User: The target is a NUDIX domain-containing protein from Verrucomicrobiota.

Target sequence: MSAERGRVNLPHKITTLVYLFNARGDLLLLERKRKPNAGLWSPIGGKLDAASGESPHECARREVREEIGVSLHPRDLHLAGIVAEHGYEGDHHWLMFLFECKQPLTALPPPHDEGRFDFIPCGRVGELAIPRTDREVIWPLFQQYRGGFFSVKIDCASQDKFSWELEEAWPAPASI

Starting binder: GEEERRAMAETYKIFILSLHQAALDEKREAEETGSAEAAQISREDKEQARKLLERGRKYFTEEEYQELYRLLYS

In silico complex, binder last:
């Protein structure tokens, strides 16, 4: 008898991800060269500095500044969602704060140690080598609730199959 | 080639100058409002602009590098 689902003890990471777009609405993605997700495309993002008391907004702004050299005002970011991934790759639980940056980028950022950048049309994002949870859950939910908010739990801990539950969602406000 | 080097230099310059301008804007906001947060963001943007200058150095002519250096350290 196995009870692995209810008592999977793994290290927990808190991270932010930021969707940034150019004026045409194409999504900025980075082809990662390092773990996790080496060889996959992903948004800008990184680990929150919990020891310093860094907030998710502070983390998102710092990561954007450090990764692509763009300085954001807090009002340039919209918290689009919260994603709890249980047992991603069998290594960690992840608590991720997903942001949409409302300030369009005017140029492709210069390359750096993390990988190379490209702007990908939204209809083509699913065709790239992106993590399965991004392709099947996170990107579709972002598109469905864009301008609003979603909170989702993704269970990756059992087998190579994952399941997910939308815990809360709000559509974009009608105006403002 | 030289065209590729120039394109990369232009890209770095765009991002460096954007950070520099952001740092100036945040500094003005901090002076006008007394915001400690704006002051800190201004310093961080300036620091990042300087880091980008050094990361992109091999793409700049000596003249371009010195001009950006004087701007970022003035």
């Amino acid at each position: 008898m196995s009870a692995e689902r209810g008592r999977v003890n793994l290290p927990h990471k808190i991270t932010t991800l930021v969707y940034l777009f150019n004026a045409r609405g194409d999504l900025l993605l980075l082809e990662r060269k390092r773990k996790p997700n080496a060889g996959l495309w992903s948004p800008i993002g990184g680990k929150l500095d919990a020891a310093s008391g860094e907030s998710p907004h502070e983390c998102a702004r710092r990561e954007v500044r450090e990764e692509i050299g763009v300085s954001l005002h807090p009002r340039d970011l919209h918290l689009a969602g919260i994603v709890a991934e249980h047992g991603y790759e069998g290594d960690h639980h992840w608590l991720m704060f997903l942001f949409e940056c409302k300030q369009p980028l005017t140029a492709l950022p210069p390359p750096h140690d993390e990988g190379r950048f490209d702007f990908i049309p939204c209809g083509r994002v699913g065709e790239l080598a992106i993590p399965r949870t991004d392709r099947e859950v996170i990107w579709p939910l972002f598109q469905q609730y864009r301008g609003g908010f979603f909170s989702v739990k993704i269970d990756c801990a059992s087998q190579d199959k994952f399941s997910w539950e939308l815990e809360e969602a709000w559509p974009a406000p009608a105006s403002i | 080639g030289e065209e590729e080097r120039r394109a990369m230099a232009e890209t770095y310059k765009i991002f460096i100058l954007s950070l520099h301008q952001a740092a100036l804007d945040e500094k003005r906001e901090a002076e006008e409002t007394g915001s400690a947060e704006a002051a800190q963001i201004s310093r961080e943007d300036k620091e990042q602009a300087r880091k980008l200058l050094e990361r992109g150095r091999k793409y700049f002519t000596e003249e371009e590098y010195q001009e950006l250096y004087r701007l970022l350290y003035s």

Reply: All structures and binding effects here are model predictions, so experiments might show something different.

User: Can the E44Y variant, in the binder's second helix, out-bind the starting design?

Reply: No, it is predicted to fall short. Neither design settles into a reliable pose, so contacts cannot explain why the aromatic ring does worse than the acid.

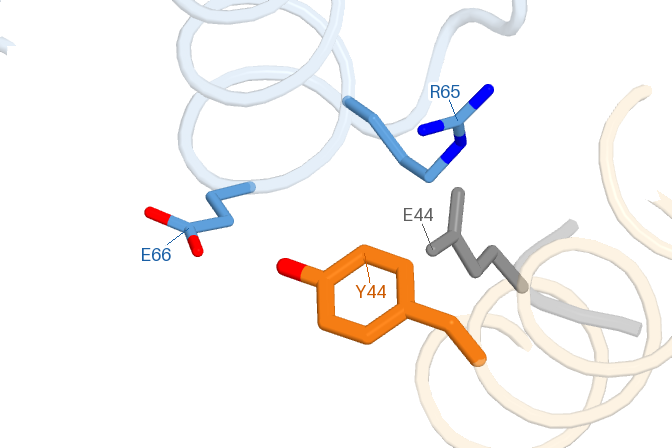
E44Y near target R65 and E66, with the old side chain gray, the new one orange and target residues blue. Dashes in these pictures mark polar contacts in a single prediction; a bond that most other predictions lack is treated as absent in the text.

User: Is binding lower or higher after F15L, in the first helix?

Reply: Lower, by prediction. Leucine offers less hydrophobic surface, but with both placements uncertain, no particular contact can be blamed.

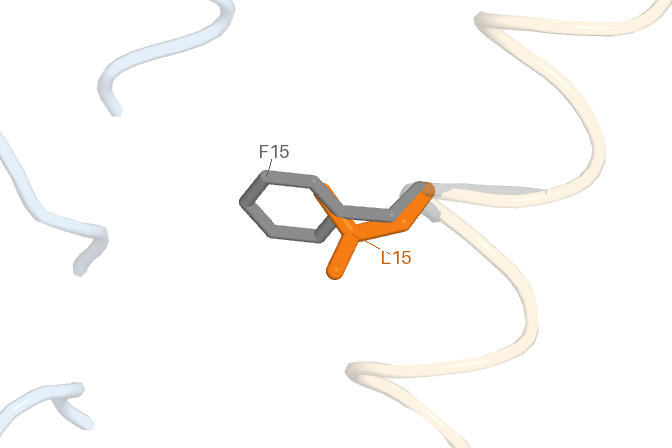
F15L, with no target residue close enough to draw.

User: E29Q, in the same helix: good idea or bad idea?

Reply: Bad idea; modelled binding drops. The replacement removes a negative charge, though there is still no dependable pose to interpret.

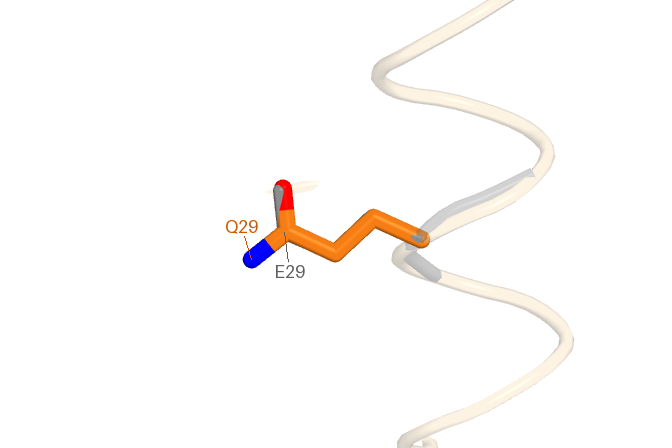
E29Q, with no target residue within drawing range.

User: Is M8L+E44D predicted to bind less well than the starting design?

Reply: No, better binding is predicted, and a credible pose emerges. In the first helix, L8 rests against target P111, a nonpolar pairing. In the second, D44 forms a salt bridge with target R65. Neither replacement can be credited alone, and both enter the working design.

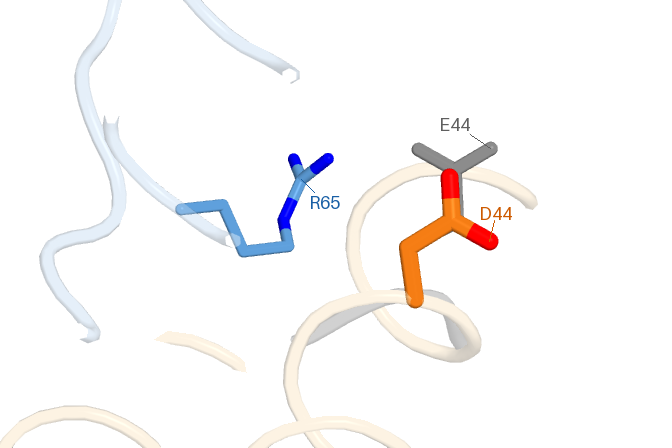
E44D beside target R65.

User: Does L19V, in the first helix, reduce binding?

Reply: Yes, the predicted reduction is large. L19 lies against target G69, while the valine variant has no trustworthy pose. Valine is shorter and less comfortable in helices, and either could matter.

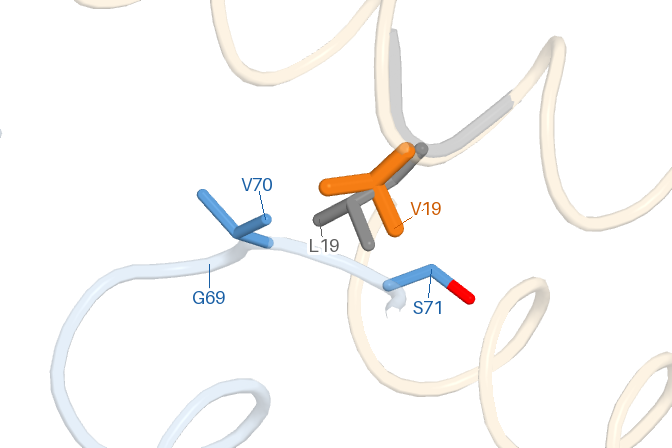
L19V, overlaid on the earlier pose, with target G69, V70 and S71.

User: Would Q48N, in the second helix, be a gain or a loss?

Reply: A large predicted loss. Q48 leans on target R65, and with asparagine the docking becomes uncertain. The amide remains but on a shorter arm, suggesting that reach matters.

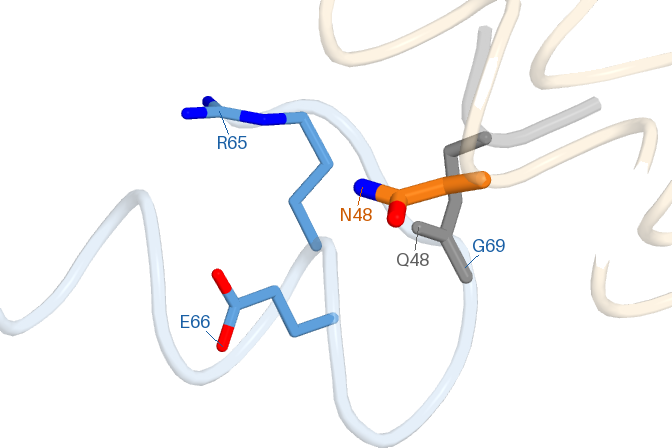
Q48N near target R65, E66 and G69.

User: Can F15W out-bind the working design?

Reply: No, it falls far short in the prediction. F15 nestles among target I68, V70, A107, L108, P109 and P110, a largely hydrophobic pocket. Tryptophan leaves no reliable pose, perhaps because its double ring fits that space poorly.

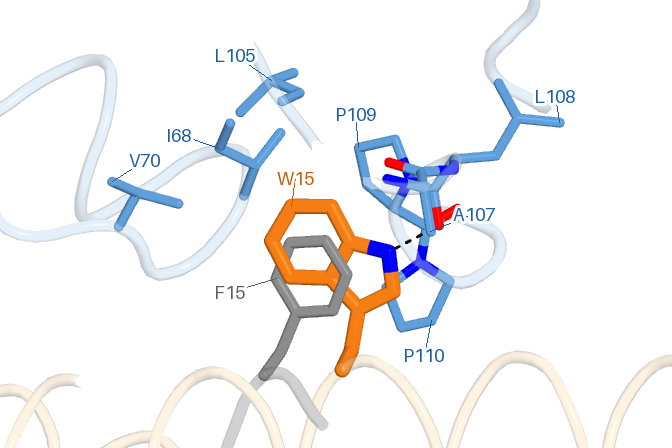
F15W among target I68, V70, L105 and A107 through P110.

User: Is binding lower or higher after F15I+L52E?

Reply: Much lower, as modelled, and the pose becomes unreliable. Isoleucine replaces the flat ring in the pocket, while glutamate puts a charge where L52, in the second helix, grazes target G69. Either or both could be responsible.

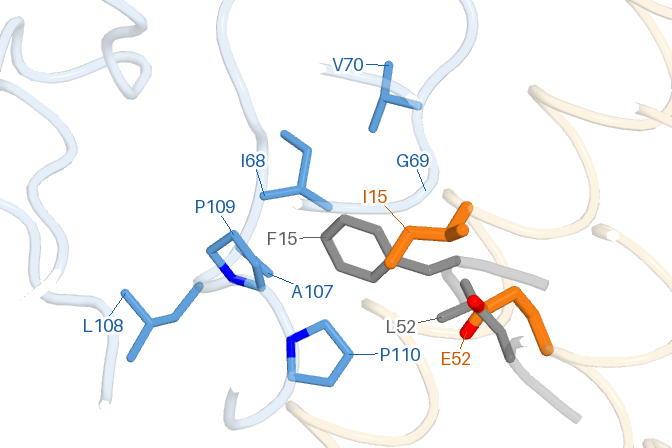
F15I+L52E with target I68 through V70 and A107 through P110.

User: L52S on its own: good idea or bad idea?

Reply: Bad idea; predicted affinity drops sharply, and no clear pose survives. Leucine's faint contact with target G69 hardly explains that. Its hydrophobic bulk may help hold the binder's helices together.

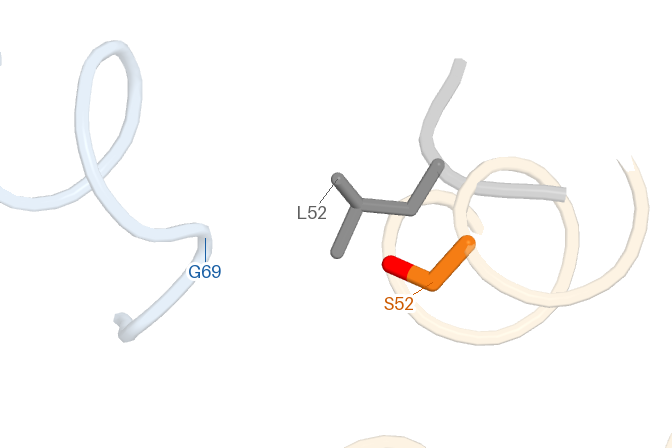
L52S near target G69.

User: Is the E26Y variant, in the first helix, expected to bind less well than the working design?

Reply: No, it is expected to bind better. E26 has no lasting contact with the target, whereas Y26 sits against target H73. The ring probably gives the histidine a broad surface to rest on. Y26 joins the working design.

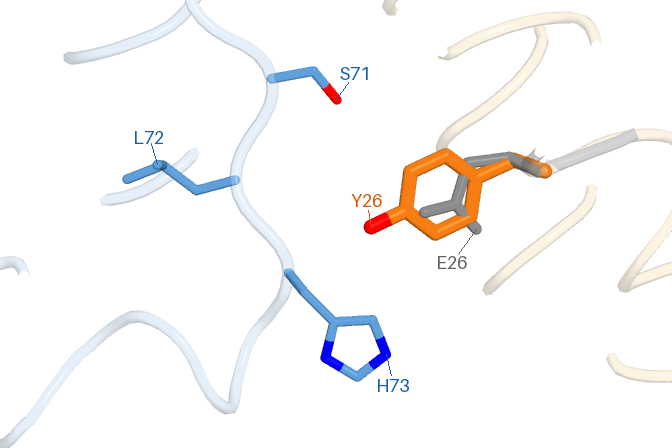
E26Y beside target S71, L72 and H73.

User: Does Q48Y reduce binding?

Reply: Yes, greatly, according to the prediction. The side chain moves from target R65 to I68 and G69. Elsewhere, binder E29 gains a salt bridge with target R75, E37 meets target P74, and I41 meets target S71. However, binder F15 and L19 lose target G69, and Y26 loses H73. The bulky ring seems to shift the interface, and the new contacts evidently do not compensate.

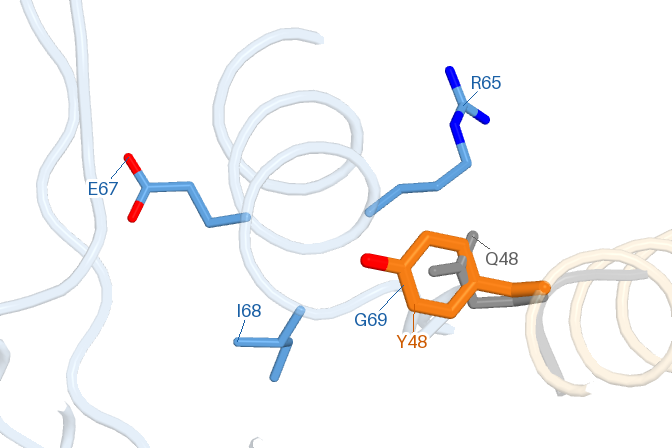
Q48Y with target R65, E67, I68 and G69.

User: Would D45S, in the second helix, be a gain or a loss?

Reply: A predicted gain. D45 makes a salt bridge with target R65 and a hydrogen bond with target S71, while serine only brushes S71. Binder F15 and L19 trade contact with target G69 for I68 and V70 respectively, I14 reaches target A107, and D44 stops packing against R65. The small, neutral side chain may allow a closer hydrophobic fit that outweighs the lost polar bonds. S45 stays in the working design.

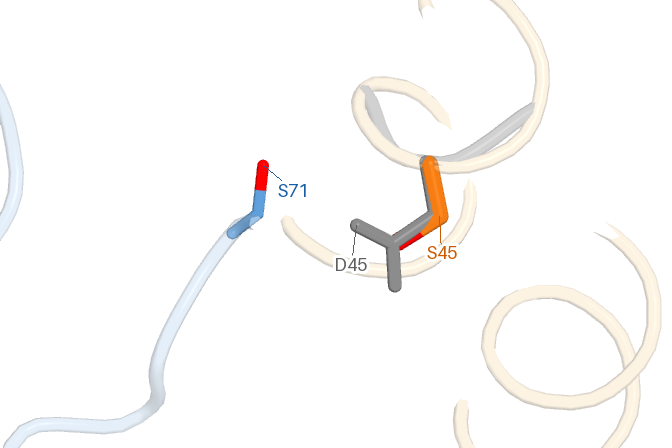
D45S beside target S71.

User: Can E37R, also in the second helix, out-bind the working design?

Reply: No, it is expected to fall far short. E37 forms a salt bridge with target R61 and lies against H73 and P74. Arginine leaves the placement uncertain, plausibly because it turns attraction to R61 into repulsion.

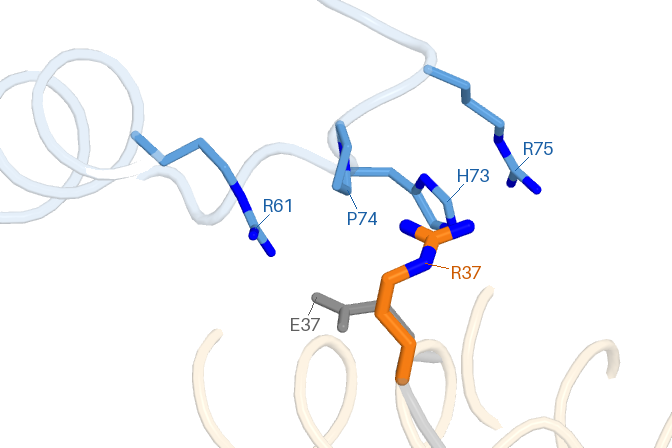
E37R, overlaid on the earlier pose, with target R61, H73, P74 and R75.

User: Is binding lower or higher after F15P?

Reply: Far lower in the model, with no dependable pose. Proline removes the ring from the hydrophobic pocket and tends to disrupt helices. Given the other replacements here, phenylalanine's particular shape appears to matter.

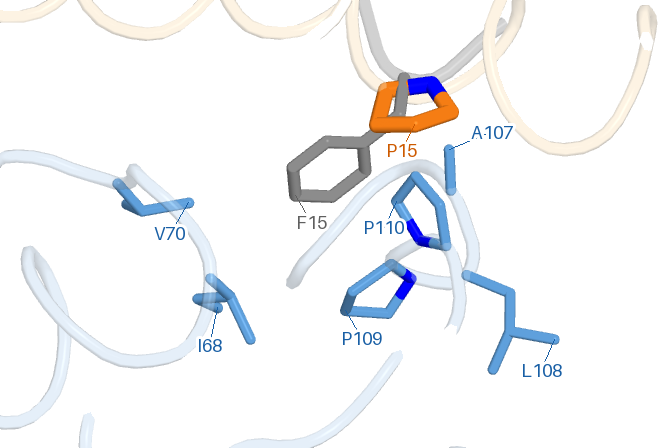
F15P, overlaid on the earlier pose, with target I68, V70 and A107 through P110.

User: R55F, in the second helix: good idea or bad idea?

Reply: Bad idea; computed binding drops steeply. R55 only skims target P110, P111 and H112, yet phenylalanine leaves the pose in doubt. Such light contacts do not explain the drop, though a flexible, polar side chain may suit this edge better.

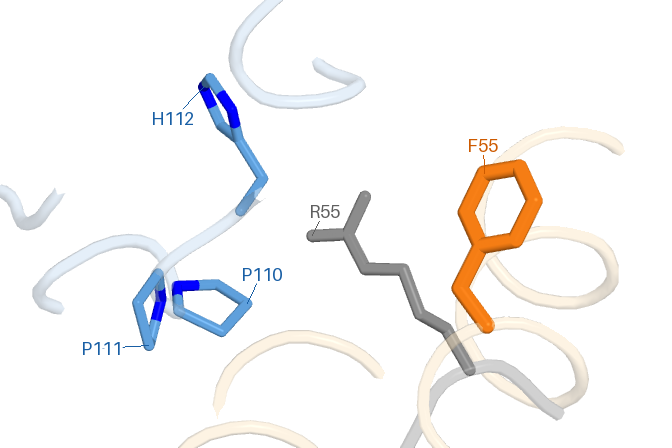
R55F near target P110, P111 and H112.

User: Is the I14A variant, in the first helix, predicted to bind less well than the working design?

Reply: No, better binding is expected. I14 presses against target A107, which alanine scarcely reaches. Less contact is no obvious advantage, but alanine favors helices and may ease crowding beside binder F15. A14 is kept.

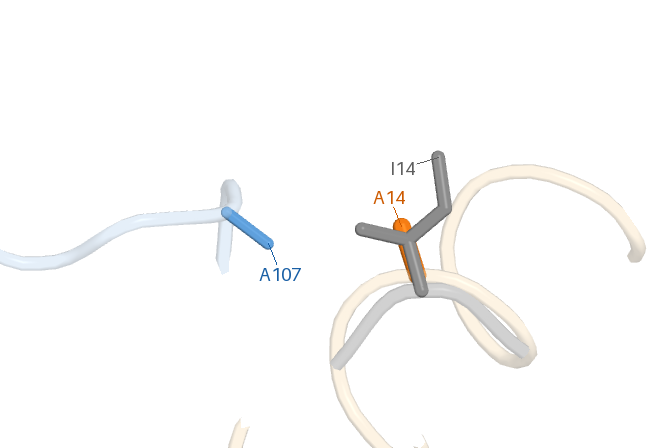
I14A beside target A107.

User: Which design is best overall, and what does this target want from a binder?

Reply: The best carries M8L+I14A+E26Y+E44D+D45S. It is predicted to bind far better than the starting design, with a confidently modelled interface.

Final binder: GEEERRALAETYKAFILSLHQAALDYKREAEETGSAEAAQISRDSKEQARKLLERGRKYFTEEEYQELYRLLYS

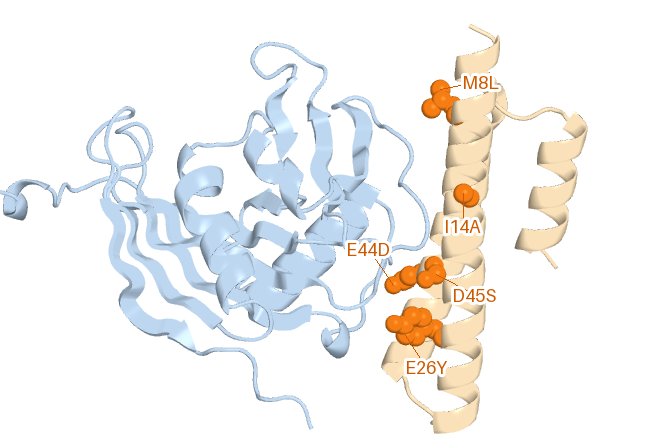
The final complex, with the target pale blue, the binder pale orange and side chains that differ from the start as orange spheres.

The predictions favor a hydrophobic center, with binder F15 in the pocket formed by target I68, V70 and A107 through P110, and L19 on target V70. Binder T11, Y12 and L52 cover target P110, and L8 covers P111. Binder I41 rests on target S71 and H73, and Q48 on G69.

Around that center, they favor matched polar partners. Binder Y26 lies on target H73 and hydrogen-bonds to D76. The binder's acidic E29 and E37 pair with target R75 and R61 respectively, and its R55 hydrogen-bonds to the backbone of target P111.

Small side chains are preferred at binder positions 14 and 45, even at the cost of direct contacts. The predictions argue against replacing F15, shortening L19, making L52 polar, swapping Q48 for a shorter or bulkier residue, reversing the charge at 37, or putting an aromatic ring at 55.